# Design review: a minibinder against PrdX deacylase domain-containing protein 1

The target is PrdX deacylase domain-containing protein 1, from Eumetazoa.

Target sequence: MSSTGRHQLMELLNNLRIETRVVEHPAVFTVDAMMDYLKDVDGFVTKNLFLKDKKNKLWLLCTSHSSQIKLSDVAKLVGAAGTLRFADEKIMIEKIGVAQGCCTPLSLINDKNNDVKLILDQNLLRDGSWIYSHPLENTATLGMSVENFKMFLKETGHEPKVINVN

Starting binder sequence: MIERMLEQLAEYAENGEHDEALEIVQDLLEEVEDEINAGNDVEYYRALFDALEKFLMRLLFEHLGYH

The predicted pose of the binder on its target:
Amino acid sequence: MSSTGRHQLMELLNNLRIETRVVEHPAVFTVDAMMDYLKDVDGFVTKNLFLKDKKNKLWLLCTSHSSQIKLSDVAKLVGAAGTLRFADEKIMIEKIGVAQGCCTPLSLINDKNNDVKLILDQNLLRDGSWIYSHPLENTATLGMSVENFKMFLKETGHEPKVINVN
Amino acid sequence: MIERMLEQLAEYAENGEHDEALEIVQDLLEEVEDEINAGNDVEYYRALFDALEKFLMRLLFEHLGYH
Repeated sequence: MSSTGRHQLMELLNNLRIETRVVEHPAVFTVDAMMDYLKDVDGFVTKNLFLKDKKNKLWLLCTSHSSQIKLSDVAKLVGAAGTLRFADEKIMIEKIGVAQGCCTPLSLINDKNNDVKLILDQNLLRDGSWIYSHPLENTATLGMSVENFKMFLKETGHEPKVINVN
Repeated sequence: MIERMLEQLAEYAENGEHDEALEIVQDLLEEVEDEINAGNDVEYYRALFDALEKFLMRLLFEHLGYH
């Protein structure tokens, strides 16, 4: 398959009848730049880190864009081996099909072997809220309801570890 | 060894060599954790670990395009 990006994601979401809200914007490379375009959306804008532990298990951490992340606390909460460190971009491209700057829980559509475990900030999961992340490209941000996000994760076979990120 | 790595980190950060800084700060965090686990100067190394972890987060989100 030569394309595993936004088009295929949108086909899956359409097949699942998932309502989406999309904001198109120039490519963004920081949280601050991203929020110049997203400050008025109704819901949670996320930030996402692709990580590995000492046993090379792969993790994707998804939190609110404004959360303060302490990786040592995250590692303890999810039972990761040793410290969490950032996995190489080459591994991210191989496993979830996105480059640096495009990391997103929506890229789990590409993790057919379930090699990546999603760590999800409990604060994102408010009923009636919407969750926003890149649709595999950093020139757009795509929102869906929490209910639909859970349906998407289930469809890709990814059950998250839900934690409270301080 | 940790002192040398700290000097390297400071140099990479001052020169804007953020990819190099990312690699060495993660190595530093592992070395400092090993010192803490060995019981060596735990109060000092815990404070250093916290500072390095904050530095790592700033480097990623402010300089390396993580978001």

Every structure and outcome here is a computed prediction, and none has been checked by experiment.

## The helices facing target T83, R85 and F86

The first round makes E30H in binder helix 2, where the glutamate lies against target R85 and forms a salt bridge with it. Looking at E30H, the predicted binding verdict is unfavorable. The variant cannot be placed on the target with confidence, so there are no new contacts to read. Losing the negative charge beside the arginine is the likely cause. The starting design remains the parent, meaning the best design so far, on which each edit is made.

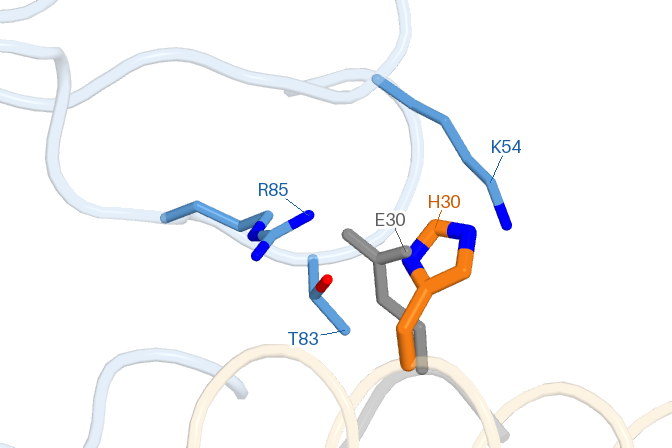
E30H with target K54, T83 and R85, showing the old side chain in gray, the new one in orange and target residues in blue. Only one of the repeated predictions is pictured each time, with dashes for its possible hydrogen bonds; the text counts only contacts that most of the models share.

E33R reverses a charge further along helix 2, where the glutamate rests on target T83. Once E33R is made, the binder is expected to grip the target about as tightly as the parent does. The arginine still meets T83 and also reaches target G82, which suggests that this contact depends little on charge. The edit is not kept.

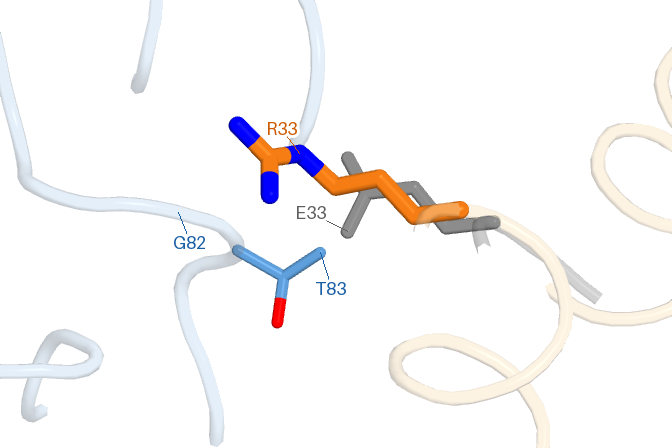
E33R beside target G82 and T83.

L56P replaces a leucine in binder helix 3 that only grazes target L71. For binding to the target, L56P is predicted to be harmful. No reliable bound arrangement emerges, and the parent stands. Proline lacks the backbone NH needed for helical hydrogen bonding, so a distorted helix is a likelier cause than the loss of so light a contact.

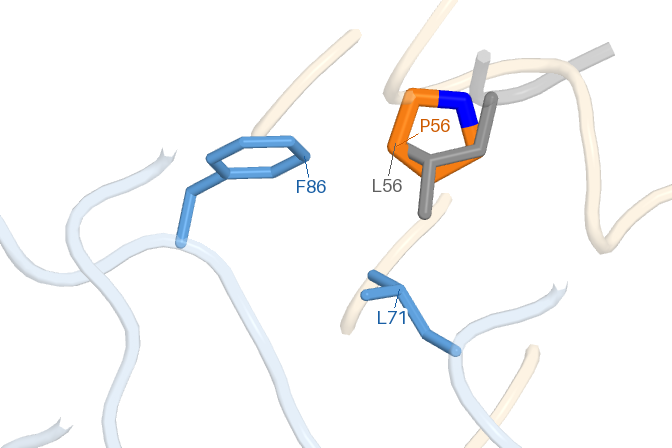
L56P with target L71 and F86.

Here Q26G is examined, at a helix 2 glutamine that leans on target R85 and hydrogen-bonds to the backbone of target F86. Modelled binding is diminished by it. The position of the binder becomes uncertain, and the edit is dropped. Glycine removes the bonding side chain and also makes a helix more flexible, and either could be responsible.

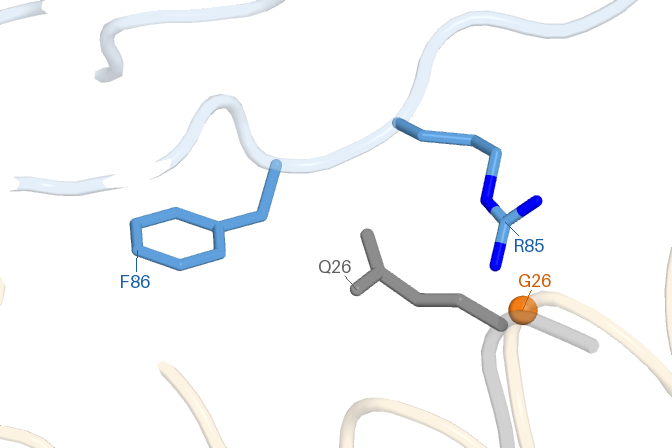
Q26G beside target R85 and F86.

## The binder's C-terminal loop and helix 2

L22F+H67F changes two separate regions. Binder L22, in helix 2, has no consistent target contact. Binder H67, at the end of the C-terminal loop, sits among target V28, F29, T30, V31, M34, G101 and H134. It hydrogen-bonds to H134 and the G101 backbone, and its own backbone pairs with that of target N48. In the L22F+H67F variant, predicted recognition of the target is better, and this becomes the parent.

Binder F22 now reaches target F86, while F67 gives up the histidine's hydrogen bonds and lies against target F29, T30, V31, M34 and K47. Among other shifts, binder F61 gains a backbone hydrogen bond with target V31, and binder E53 loses one to target S72. Added nonpolar packing plausibly explains the gain, but this round cannot assign it to either edit.

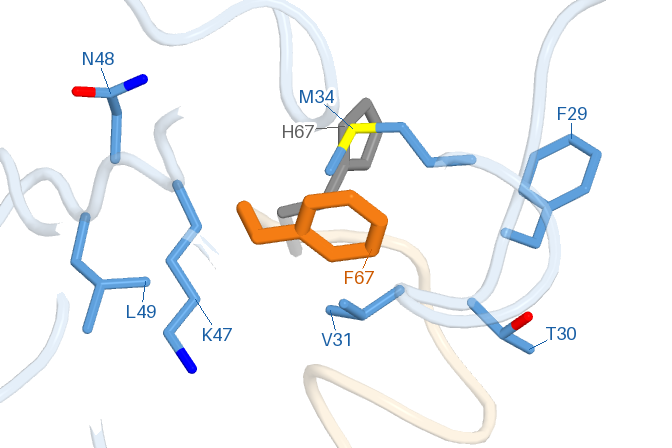
H67F among target F29, T30, V31, M34, K47, N48 and L49.

Y66R alters the neighboring loop residue, a tyrosine resting on target Q100. The short version for Y66R: likely no change in predicted binding. Arginine rests on Q100 too, so its long side chain apparently substitutes for the ring. The parent keeps its tyrosine.

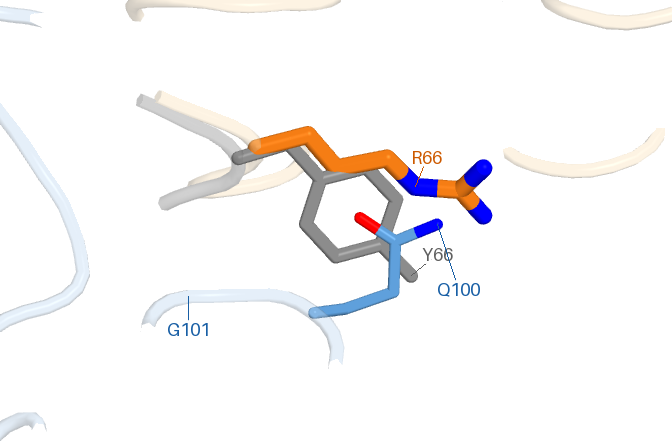
Y66R beside target Q100 and G101.

E30F returns to the helix 2 glutamate that pairs with target R85. Looking at E30F, the computed binding verdict is unfavorable. The ring contacts target T83 and R85 but cannot form a salt bridge, and binder F61 loses its hold on target V31. As with histidine, a ring seems a poor exchange for the negative charge, and E30 stays.

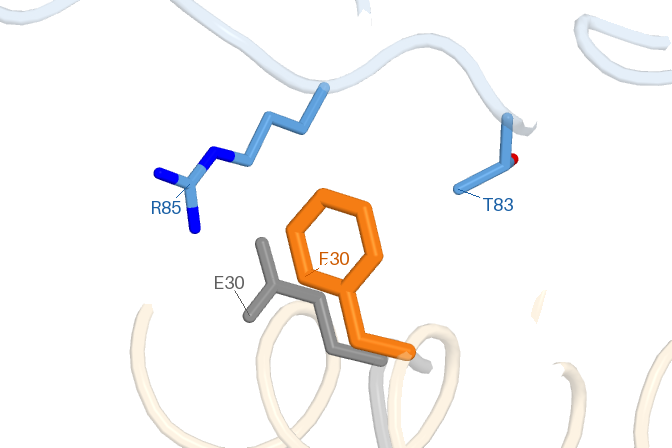
E30F beside target T83 and R85.

## The end of helix 3 and the adjoining loop

E62N removes a charge from helix 3, at a residue that only brushes target F29 and T30. Once E62N is made, the binder is predicted to hold the target about as tightly as the parent does. Asparagine brushes the same residues, as might be expected of a peripheral position. A salt bridge appears between binder E33 and target K54 without evident benefit, and the edit is set aside.

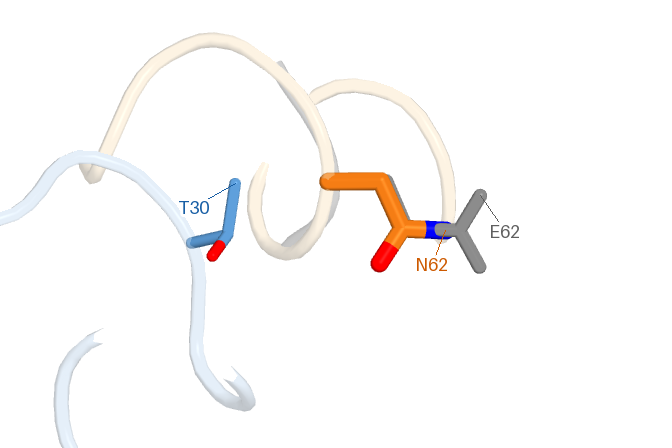
E62N near target T30.

L64F enlarges a helix 3 leucine that is in marginal contact with target F29. For modelled binding, L64F is inconsequential. The phenylalanine only skims target Q100, so the larger side chain seems to find no pocket. Elsewhere, gains such as a salt bridge from binder E23 to target R85 come with losses at target V31 and T83. The parent is unchanged.

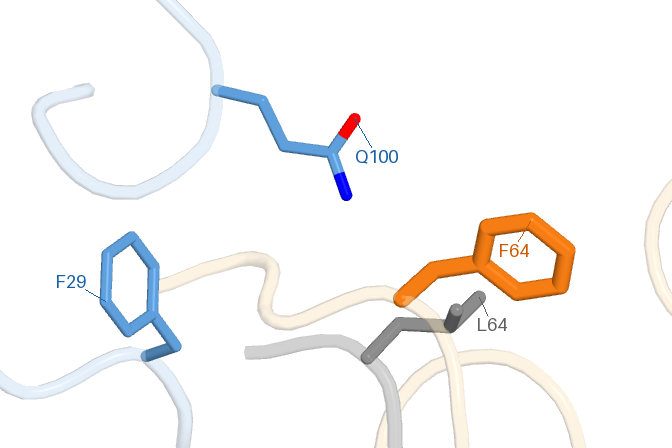
L64F with target F29 and Q100.

Here H63S is examined, at a helix 3 histidine on the fringe of target F29 and T30. Predicted binding is unaffected by it. Serine has no lasting contact with the target, and other contacts come and go along both helices. The histidine probably contributes little, and the edit is not carried forward.

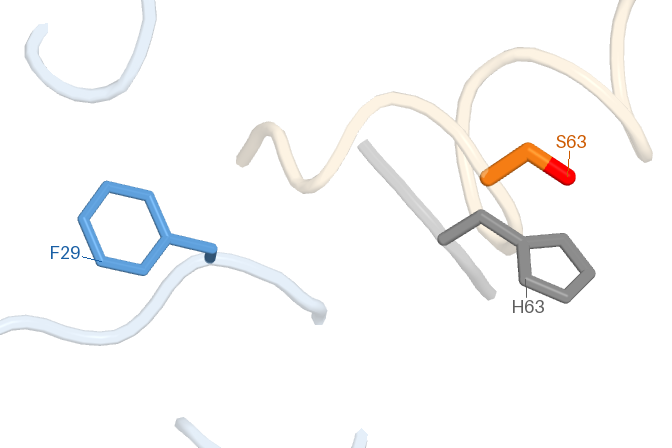
H63S near target F29.

L59V shortens a helix 3 leucine that makes no regular contact with the target. In the L59V variant, computed recognition of the target is better, making it the new parent. Valine makes no regular contact either, although binder E53 regains its hydrogen bond to target S72 and binder L60 meets target L49. A small adjustment in helix packing is possible, but the contacts at position 59 do not explain the gain.

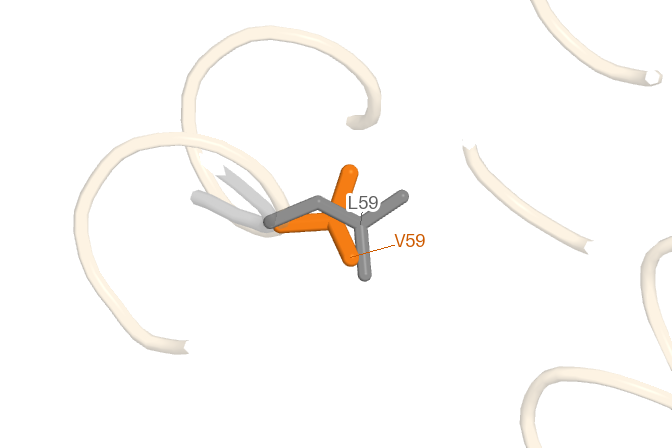
L59V, with no target residue close enough to be drawn.

Y66R is tried again on this parent, where the tyrosine still lies against target Q100. The short version for Y66R: binding is again expected to stay level. This time the arginine only grazes target F86 and Q100. Binder E23 gains a salt bridge with target R85 but also approaches the like-charged target D88, and some nonpolar contacts of helix 3 are rearranged or lost. These shifts may offset one another, and Y66 stays.

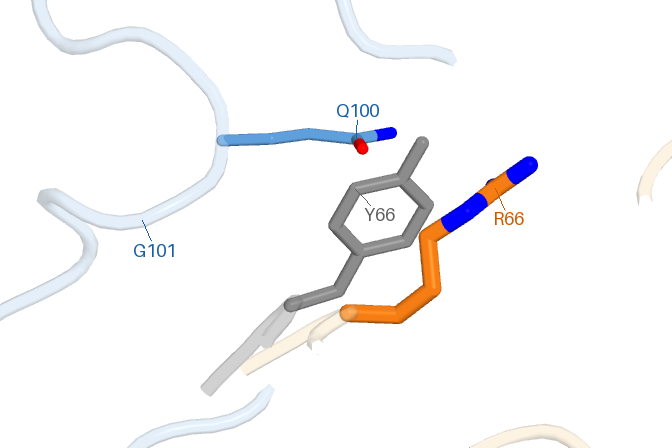
Y66R with target Q100 and G101.

## Side chains around target K70, S72, R85 and F86

F49R puts a charge in binder helix 3, where the phenylalanine currently touches target T83. Looking at F49R, the predicted binding verdict is favorable, and the edit joins the parent. The arginine lies against target S72, close to the positive charge of target K76. Binder E23 gains a salt bridge with target R85, while binder D34 loses one with target K54. A flexible polar side chain may suit this polar patch, but the nearby like charge should oppose it, so the contacts give no clear explanation.

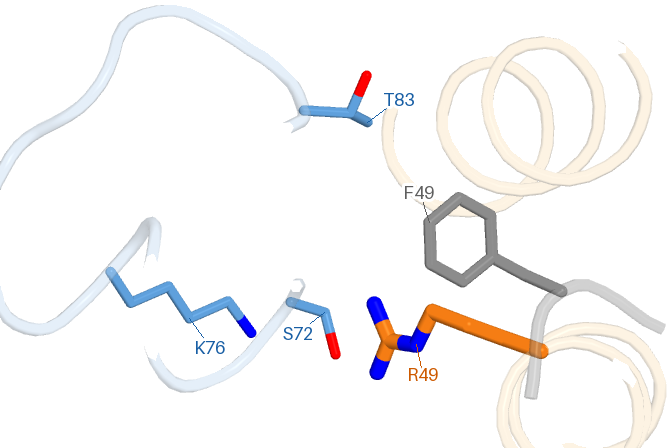
F49R with target S72, K76 and T83.

E30G strips away the helix 2 side chain that lies along target R85 and pairs with its charge. Once E30G is made, the binder is expected to grip the target more loosely than the parent does. Glycine makes only faint contact with target T83, and the return of the salt bridge from binder D34 to target K54 does not compensate. The edit is rejected. Histidine, phenylalanine and glycine differ widely in size and polarity, so the missing carboxylate is the simplest explanation for all three.

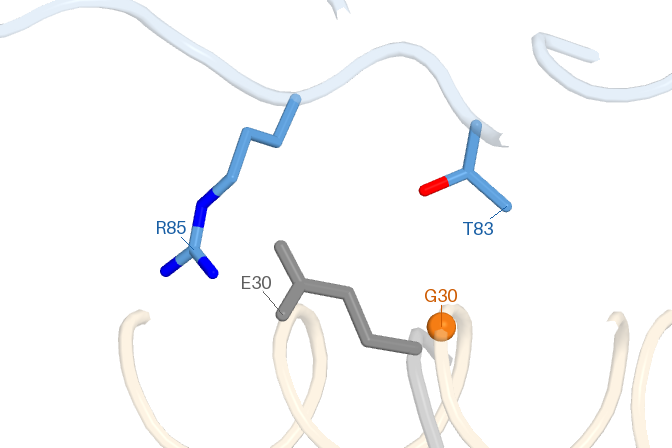
E30G beside target T83 and R85.

L60A trims a helix 3 leucine that sits against target F86. For binding to the target, L60A is predicted to be beneficial, and it is carried forward. Alanine still touches F86, and binder L56 now reaches that ring too. The smaller side chain may let the helix settle around F86. That apparently outweighs the loss of a hydrogen bond from binder E53 to the target L71 backbone and of contact between binder F67 and target K47.

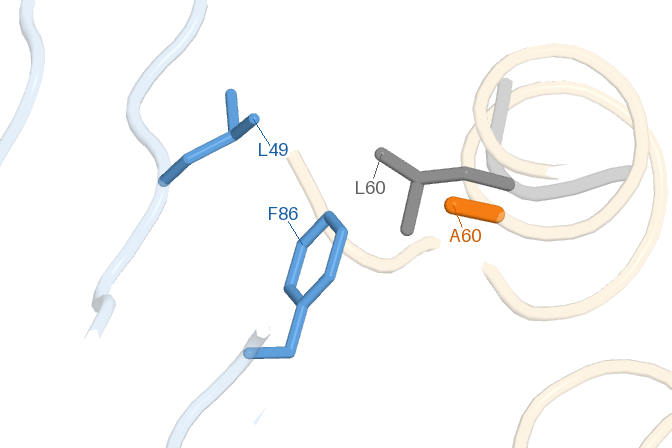
L60A with target L49 and F86.

Here D50E is examined, lengthening a helix 3 aspartate that forms a salt bridge with target K70. Computed binding is unaffected by it. Glutamate makes the same bridge, probably because the flexible lysine accommodates either length. The parent retains D50.

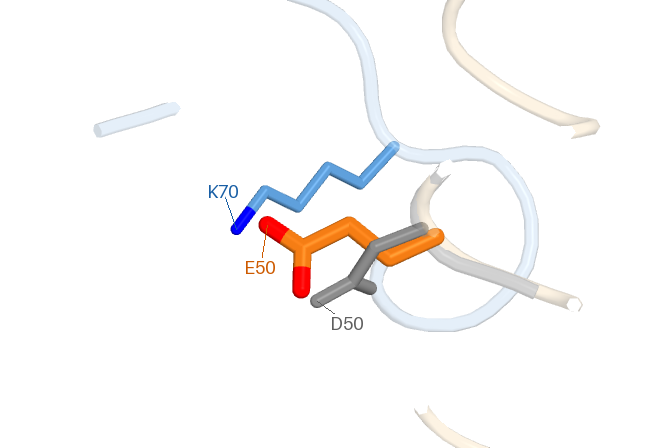
D50E beside target K70.

## The nonpolar surfaces at target V31, L49 and F86

Q26F+F61L edits both contacting helices. Binder Q26 lies against target R85 and F86 and hydrogen-bonds to the F86 backbone, while binder F61, in helix 3, covers target V31, K47 and L49. In the Q26F+F61L variant, predicted recognition of the target is far poorer, and the pair is discarded.

Binder F26 keeps the packing but cannot make the hydrogen bond, and L61 only skims target F29, T30, K47 and L49. Binder E23, L56 and G65 also lose their respective contacts with target R85, F86 and F29. Both the missing hydrogen bond and the looser fit at position 61 are plausible causes, and their shares cannot be separated.

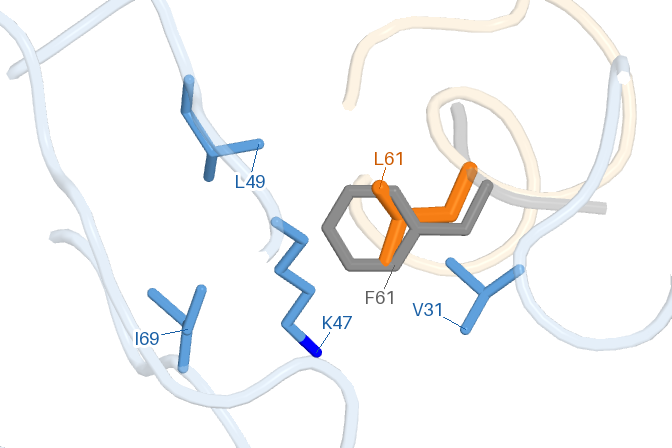
F61L with target V31, K47, L49 and I69.

F67H restores the binder's original terminal residue in place of a phenylalanine that contacts target F29, T30, V31 and M34. The short version for F67H: likely no change in modelled binding. Histidine recovers its hydrogen bonds with target N48, G101 and H134, but binder F61 leaves target V31 and binder G65 loses its backbone bond with target F29. The two arrangements seem comparable, and F67 stays. This hints that L22F supplies the earlier paired gain, although the parent has changed since that round.

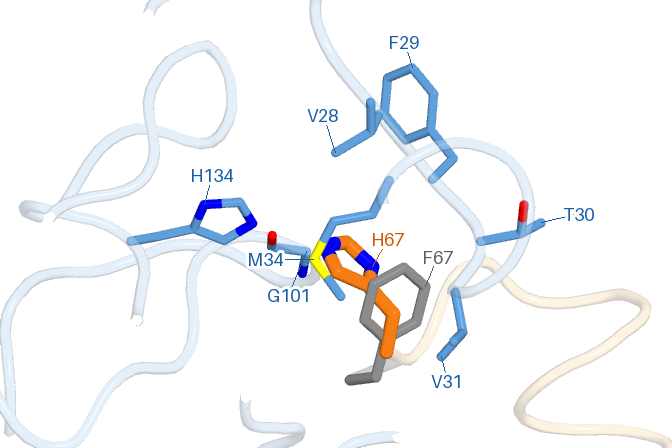
F67H among target V28, F29, T30, V31, M34, G101 and H134.

## The interface as a whole

The best design carries L22F+F49R+L59V+L60A+H67F. It is predicted to bind far better than the starting design, and its interface is modelled with confidence.

Final binder sequence: MIERMLEQLAEYAENGEHDEAFEIVQDLLEEVEDEINAGNDVEYYRALRDALEKFLMRVAFEHLGYF

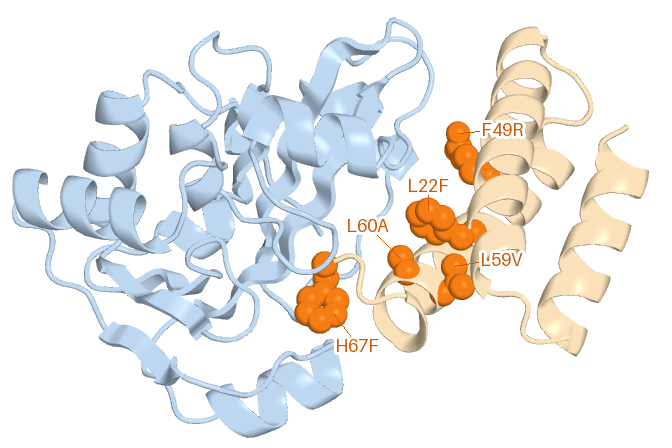
The final complex, with the target in pale blue, the binder in pale orange and side chains that differ from the start as orange spheres.

The predictions favor an acidic face on binder helix 2, where E23, D27 and E30 pair with target R85. Of these, only E30 is edited, and every replacement fares worse. They also favor keeping binder Q26, which hydrogen-bonds to the target F86 backbone. Around the F86 ring, the preferred binder side chains are nonpolar, with phenylalanine at 22, leucine at 56 and the smaller alanine at 60.

On helix 3, the favored design has an acid of either length at 50 for target K70, E53 bonding to target S72, M57 against target L49, I69 and L71, and the ring of F61 over target V31, K47 and L49. Arginine at binder position 49 and valine at 59 are preferred for reasons that remain unclear. Binder position 67 accepts phenylalanine or histidine, and 33, 62, 63, 64 and 66 tolerate the substitutions tried.

The predictions argue against removing the charge at binder position 30, placing glycine at 26 or proline at 56, and combining Q26F with F61L. Extra contacts alone are a poor guide, since several variants gain hydrogen bonds or salt bridges with no improvement in predicted binding.